User: How can an antibody grip a surface that mixes exposed hydrophobic side chains with glutamates, which are costly to take out of water? The target is the chemotaxis protein CheY from Pseudomonadota.

Target: MYRLMIVDDSMIIRNRISRTTEEQFSVVCMAKNGKEAIDLCKKYQPDIVTIDLTMPEMDGIETIPKLLEVHPSVQILVVSALNDEATGLEALELGASGFLTKPFTENGLLKALNEIVEFIEEED

Starting Fv: VH: QVQLVQSGAEVKKPGASVKVSCKAFGYGLAFWVIHWVRQAPGQGLEWVGWIFPEVGFTNYAQKFQGRVTMTRDTSISTAYMELSRLRSDDTAVYYCARLNPRNFRLDIWGQGTMVTVSS VL: DIQMTQSPSSVSASVGDRVTIACRASESVNDRLNWYQQRPGKAPQLLIYAASNLQSGVPSRFSGSGSGTDFTLTINSLQPEDFATYYCQQNYLLSSTFGGGTKLEIK

Predicted structure:
């Protein structure tokens, strides 16, 4: 099972992503902000991270390059609101692997994660 | 396997528009950036722009601002590039290519679409 | 836009030769530099990414080096299938540009 970290400041969203993904992915940790995400990424070394861009203290844009510093092979799926085009472009340039808009369906989330899995397996 | 298949060759008059399609097979188009690159006969590669199909974000080379529009229909796994107010120097082969976000490389290319602009 | 200057524009070489192609960026691109091979009538194919990493399936006679502004593609022991045009590309999402190309011809 690929190892997943979930990063979002909403406990409701973290729990929804966790329940949606638990049959196909090992959810190894969850973070409520970018600072926690960096610490937990260093400790747990997840294969995939889902990350919201708008979080208090340290936002997703600041967090993405720091995750890649502590875990260079991590695959990052941005999960964020639709109307944030400039920030979305910046996230992709900083090394995000993909982008899924909020609101998302359970099937949409699983499809996005499975595309990243297929990409990881192509590289192997 | 993973591949990109483009629409067929087009012949257009100056001042017209052309819309080239790029259909993805073997992977989900919505989650990966598609670049468009053109090559005039006997010339080098020229970047036109890209689209991120999930959200419709685009970024165009300055040379093409105002004349190019990139769109997509994710329900049929297809990206599009439309170039308007065509000139004879727009005659080129137009390629689509998938951006691999790990290390930002264009790993899968379409076969190319020849667009000829002549009076 | 970042300008990519590629040299030489063409080179003649024989099978078995070692060839070096240079690419210079107008400002630092760190290691975000790719190399592509294009045979006549075909789409480009990726050879090297992130300055020095070989794409899967590319022969080990190809290598890339450099960082910042100055980059080099080297082909050791040329084979007949290596006679093609080679392009460098800087890979930032906000601006992506190709070098002018280097045509490698059989002597």
């Amino acid at each position: 099972m690929y190892r997943l970290m979930i990063v979002d400041d909403s406990m409701i969203i973290r729990n929804r992503i966790s329940r949606t993904t638990e049959e196909q992915f090992s959810v190894v940790c969850m973070a409520k902000n970018g600072k926690e995400a960096i610490d937990l990424c260093k400790k747990y070394q997840p294969d995939i991270v889902t990350i919201d861009l708008t979080m208090p203290e340290m936002d997703g844009i600041e967090t993405i390059p720091k995750l890649l510093e502590v875990h260079p092979s991590v695959q990052i799926l941005v999960v964020s609101a639709l109307n944030d085009e400039a920030t979305g472009l910046e996230a992709l340039e900083l090394g995000a692997s993909g982008f899924l808009t909020k609101p998302f369906t359970e099937n949409g989330l699983l499809k996005a994660l499975n595309e990243i899995v297929e990409f990881i397996e192509e590289e192997d | 396997q993973v591949q990109l298949v483009q629409s067929g060759a087009e012949v257009k008059k100056p001042g017209a528009s052309v819309k080239v399609s790029c259909k993805a097979f073997g992977y989900g188009l919505a989650f990966w950036v598609i670049h468009w690159v053109r090559q005039a006969p006997g010339q080098g590669l020229e970047w036109v722009g890209w689209i991120f199909p999930e959200v419709g974000f685009t970024n165009y080379a300055q040379k093409f601002q105002g004349r190019v529009t990139m769109t997509r229909d994710t329900s049929i796994s297809t990206a599009y590039m439309e170039l308007s107010r065509l000139r004879s120097d727009d005659t080129a082969v137009y390629y689509c290519a998938r951006l691999n976000p790990r290390n930002f490389r264009l790993d899968i290319w379409g076969q190319g679409t020849m667009v000829t602009v002549s009076s | 836009d970042i300008q990519m200057t590629q040299s030489p524009s063409s080179v003649s070489a024989s099978v078995g030769d070692r060839v070096t192609i240079a690419c210079r960026a107008s400002e630092s691109v760190n290691d975000r530099l790719n190399w592509y091979q294009q045979r006549p009538g075909k789409a480009p194919q990726l050879l090297i990414y992130a300055a020095s990493n070989l794409q899967s399936g590319v022969p080990s006679r190809f290598s890339g080096s450099g960082s910042g502004t100055d980059f080099t593609l080297t082909i050791n022991s040329l084979q007949p299938e290596d006679f093609a045009t080679y392009y460098c590309q800087q890979n930032y999402l906000l601006s992506s540009t190709f070098g002018g190309g280097t045509k490698l011809e059989i002597k």

Model: It has to cover the nonpolar parts while leaving polar groups solvated or paired. All structures and outcomes here come from comparing computed models, not from measurements. Binder residues carry H: or L: for the heavy or light chain, target residues have no prefix, and numbering is sequential along each chain.

User: What does H:E54R do in the first round?

Model: Predicted binding is weaker. In CDR-H2, H:E54 hydrogen-bonds to T101 on a target strand. The longer, positive arginine may not replace that acceptor, but the variant cannot be placed reliably, so the cause is uncertain.

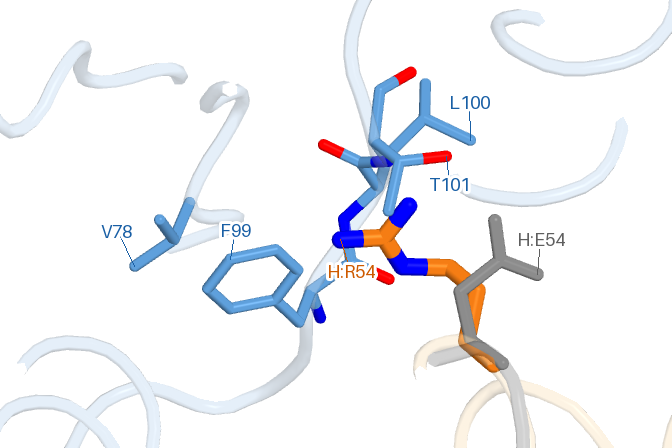
H:E54R overlaid on the earlier pose near F99 and T101, with the old side chain gray, the new one orange and target residues blue. Only one of the repeated predictions is pictured each time, with dashes for its possible hydrogen bonds; the description keeps to bonds found in a majority of the models.

User: And L:Y92S, in CDR-L3?

Model: It scores above the start and becomes the running best. Both the bulky tyrosine and the small serine only graze E93, so the contacts do not explain the gain.

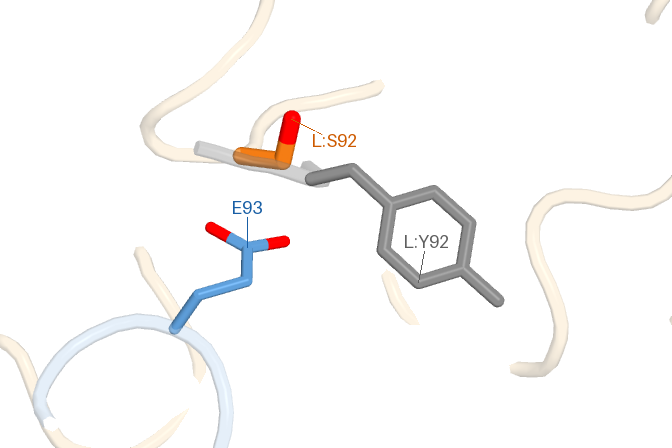
L:Y92S beside E93.

User: What happens with H:W50V?

Model: This is expected to be a weaker binder. The CDR-H2 tryptophan rests against helix residue L89, whereas valine, probably too short, keeps no lasting contact. H:F52 picks up L89, apparently without making up the loss.

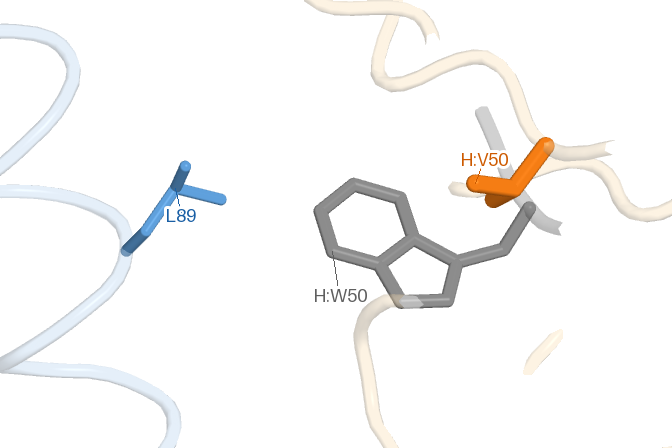
H:W50V near L89.

User: How does H:W32Q fare in CDR-H1?

Model: It scores about level with the running best, so tryptophan stays. Glutamine still lies against F119 but loses the hydrogen bond to E115. New contacts elsewhere, including H:R98 with F119, may compensate.

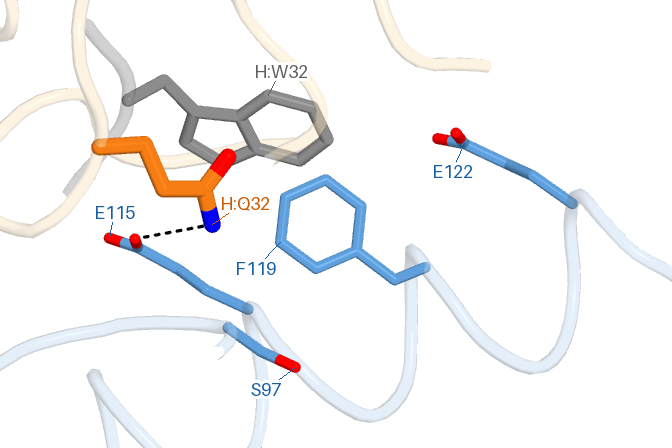
H:W32Q with E115, F119 and E122.

User: What about L:L94T?

Model: Predicted binding is essentially unchanged, and the mutation is not kept. Leucine and threonine both merely brush E93, suggesting that this CDR-L3 side chain contributes little.

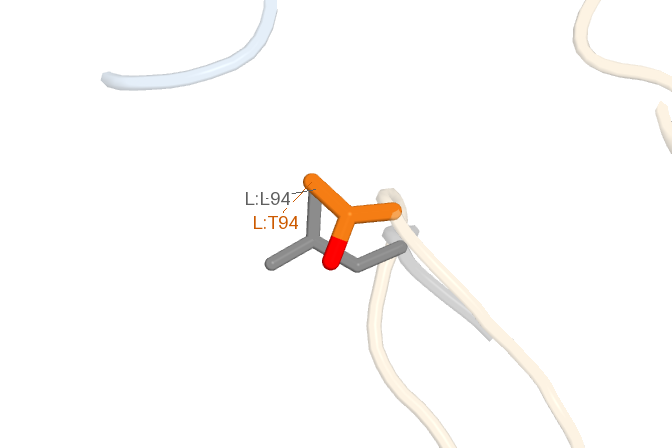
L:L94T, with no target residue close enough to draw.

User: And H:F57V, in CDR-H2?

Model: Predicted binding is far weaker. Phenylalanine spans L82, E85 and L89, while valine retains E85 and L89 but misses L82. A broad ring probably covers this patch better than a short, branched side chain.

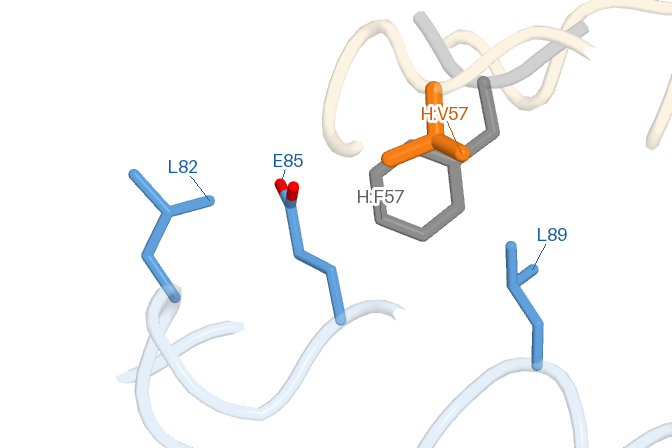
H:F57V facing L82, E85 and L89.

User: What does H:R102L do in CDR-H3?

Model: It scores below the running best. Arginine makes glancing contacts with P72, S73, Q75 and E123, and leucine finds no consistent partner. It may be poorly suited to this largely polar edge.

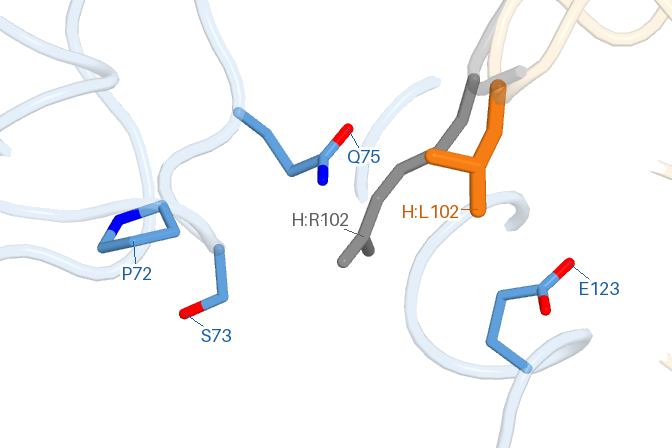
H:R102L near P72, S73, Q75 and E123.

User: And next door, H:P101M?

Model: There is no clear change in predicted binding, so proline remains. It sits against S97, while the longer, flexible methionine reaches L92 instead, seemingly an even trade.

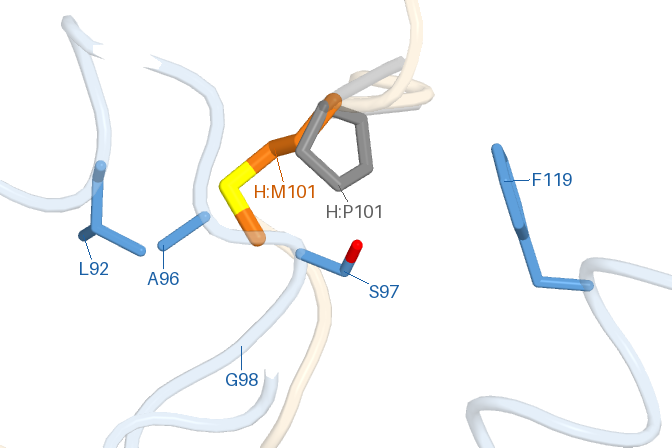
H:P101M among L92, S97 and F119.

User: How about H:R102P?

Model: This is expected to bind about as well as the running best and is not carried forward. Proline gives up arginine's light contacts and settles against S97, which H:P101 releases. A positive charge therefore seems dispensable here, and proline may fare better than leucine because it finds a partner.

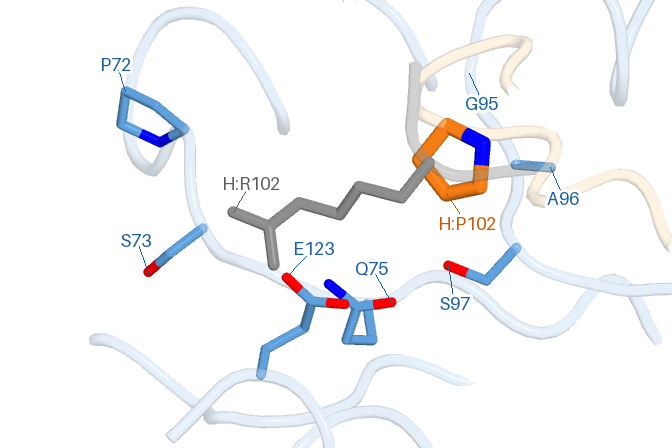
H:R102P with P72, Q75, S97 and E123.

User: What comes of L:L93H?

Model: The predicted binding weakens. Both residues hydrogen-bond to E93 through their backbone, but only leucine also nestles against L92 and E93. This CDR-L3 position seems to benefit from that nonpolar fit against the helix.

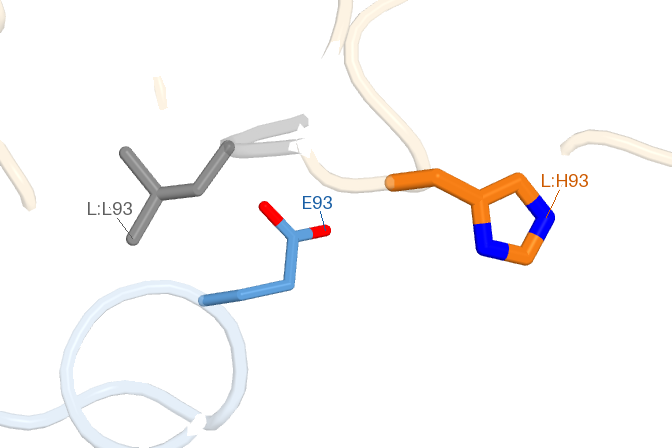
L:L93H beside E93, with the earlier binder overlaid on the new pose.

User: Back in CDR-H1, what about H:W32R?

Model: Predicted binding is stronger, making this the running best. Arginine loses the hydrogen bond to E115, keeps the F119 contact and adds a salt bridge to E122. Since neutral glutamine also touches F119 yet brings no gain, the charge is a likely cause. The loop's other contacts shift too, with the H:G28 backbone bonding to E118 instead of E115.

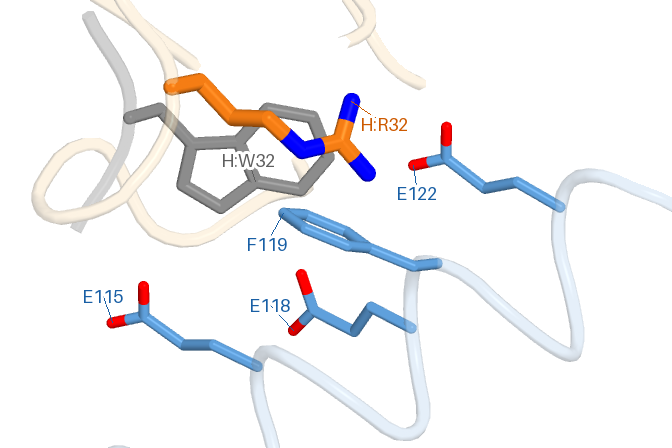
H:W32R alongside E115, E118, F119 and E122.

User: How does H:F57W compare?

Model: It scores above the running best and replaces it. Tryptophan preserves phenylalanine's contacts with L82, E85, G88 and L89 and also reaches F99. Its larger ring system plausibly covers more of the nonpolar surface between helix and strand.

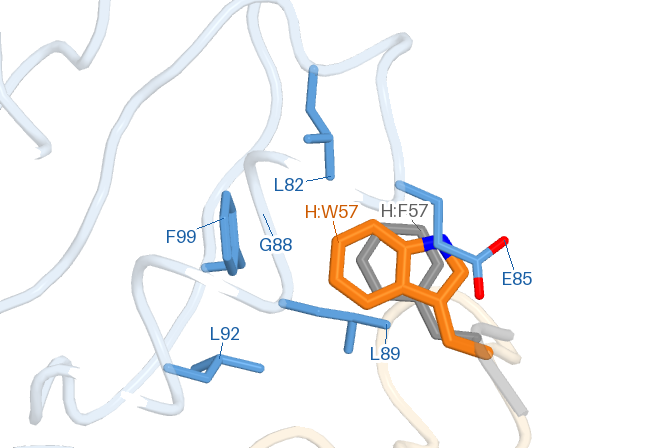
H:F57W among L82, E85, G88, L89 and F99.

User: And H:R32G?

Model: The variant is expected to be a weaker binder. With no side chain, glycine loses both the F119 contact and the E122 salt bridge. The bond from H:G28 to E118 also disappears, perhaps because the loop is more flexible.

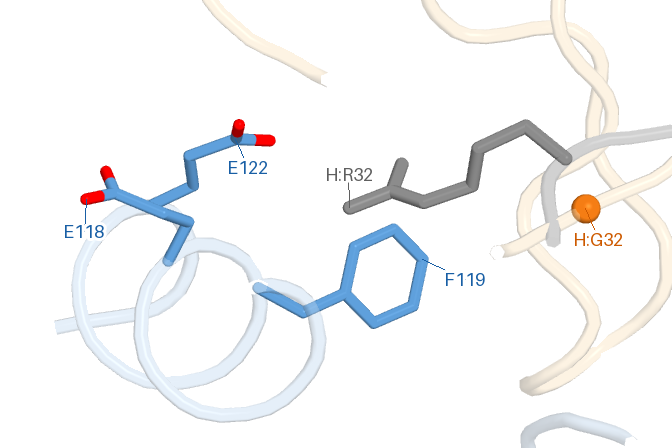
H:R32G near E118, F119 and E122.

User: What does H:R98Y do in CDR-H3?

Model: It scores far below the running best. Arginine forms a salt bridge with E122, while neutral tyrosine makes no persistent target contact. Charge pairing looks especially valuable here, possibly because the binder's own acidic H:D107 lies near E122.

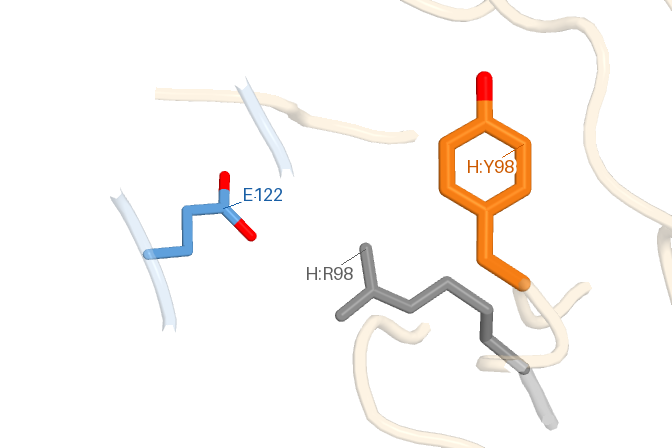
H:R98Y beside E122.

User: What about H:W57V?

Model: Predicted binding is weaker. Valine again touches E85 and L89, giving up L82, G88 and F99. Although H:V55 picks up F99, the comparison points to a preference for a large aromatic side chain.

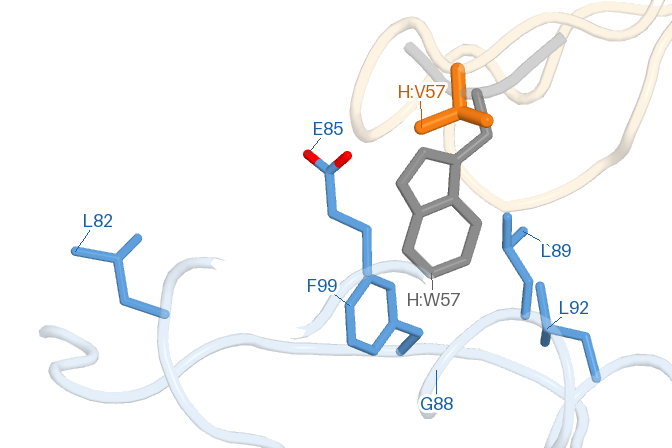
H:W57V facing L82, E85, G88, L89 and F99.

User: And H:F31Q, in CDR-H1?

Model: This is expected to be a stronger binder and becomes the running best. Phenylalanine lies against L77, G98, F99, A112, E115 and I116. Glutamine keeps only the packing against E115, but hydrogen-bonds to the F99 backbone, while its own backbone and that of H:A30 bond to E115. Satisfying these polar groups appears to outweigh the lost hydrophobic contact.

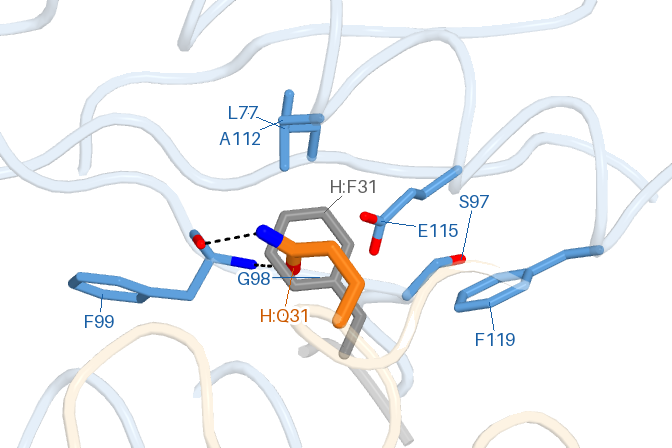
H:F31Q among L77, G98, F99, A112 and E115.

User: Which design is best overall?

Model: The one carrying L:Y92S + H:W32R + H:F57W + H:F31Q. Its predicted binding is far stronger than the start's, and its interface is modelled with confidence.

Final Fv: VH: QVQLVQSGAEVKKPGASVKVSCKAFGYGLAQRVIHWVRQAPGQGLEWVGWIFPEVGWTNYAQKFQGRVTMTRDTSISTAYMELSRLRSDDTAVYYCARLNPRNFRLDIWGQGTMVTVSS VL: DIQMTQSPSSVSASVGDRVTIACRASESVNDRLNWYQQRPGKAPQLLIYAASNLQSGVPSRFSGSGSGTDFTLTINSLQPEDFATYYCQQNSLLSSTFGGGTKLEIK

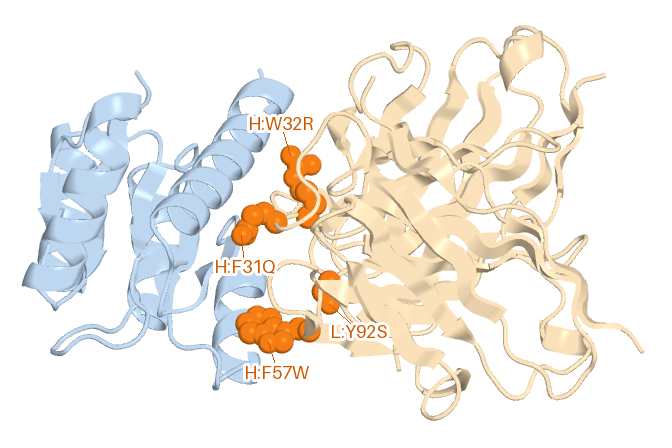
The final complex, with the target pale blue, the binder pale orange and side chains that differ from the start as orange spheres.

User: So what does this target want from a binder?

Model: The predictions favor positive charge facing the acidic helix, with H:R32 and H:R98 both pairing with E122. H:R105 pairs with E123, though no round tests it. Over the hydrophobic patch they favor large aromatics, H:W50 on L89 and H:W57 spanning L89 and F99, together with leucine L:L93 against L92 and E93. At H:31 they prefer a glutamine that bonds to the target's backbone over a ring that touches more residues. Serine is favored over tyrosine at L:92 for no evident reason, while L:94 and H:101 tolerate the replacements tried.

The models argue against valine at H:50 or H:57, glycine at H:32, tyrosine at H:98, histidine at L:93 and leucine at H:102, and against reversing the charge at H:54. Arginine is predicted to help where it meets a carboxylate, but not everywhere on this acidic target.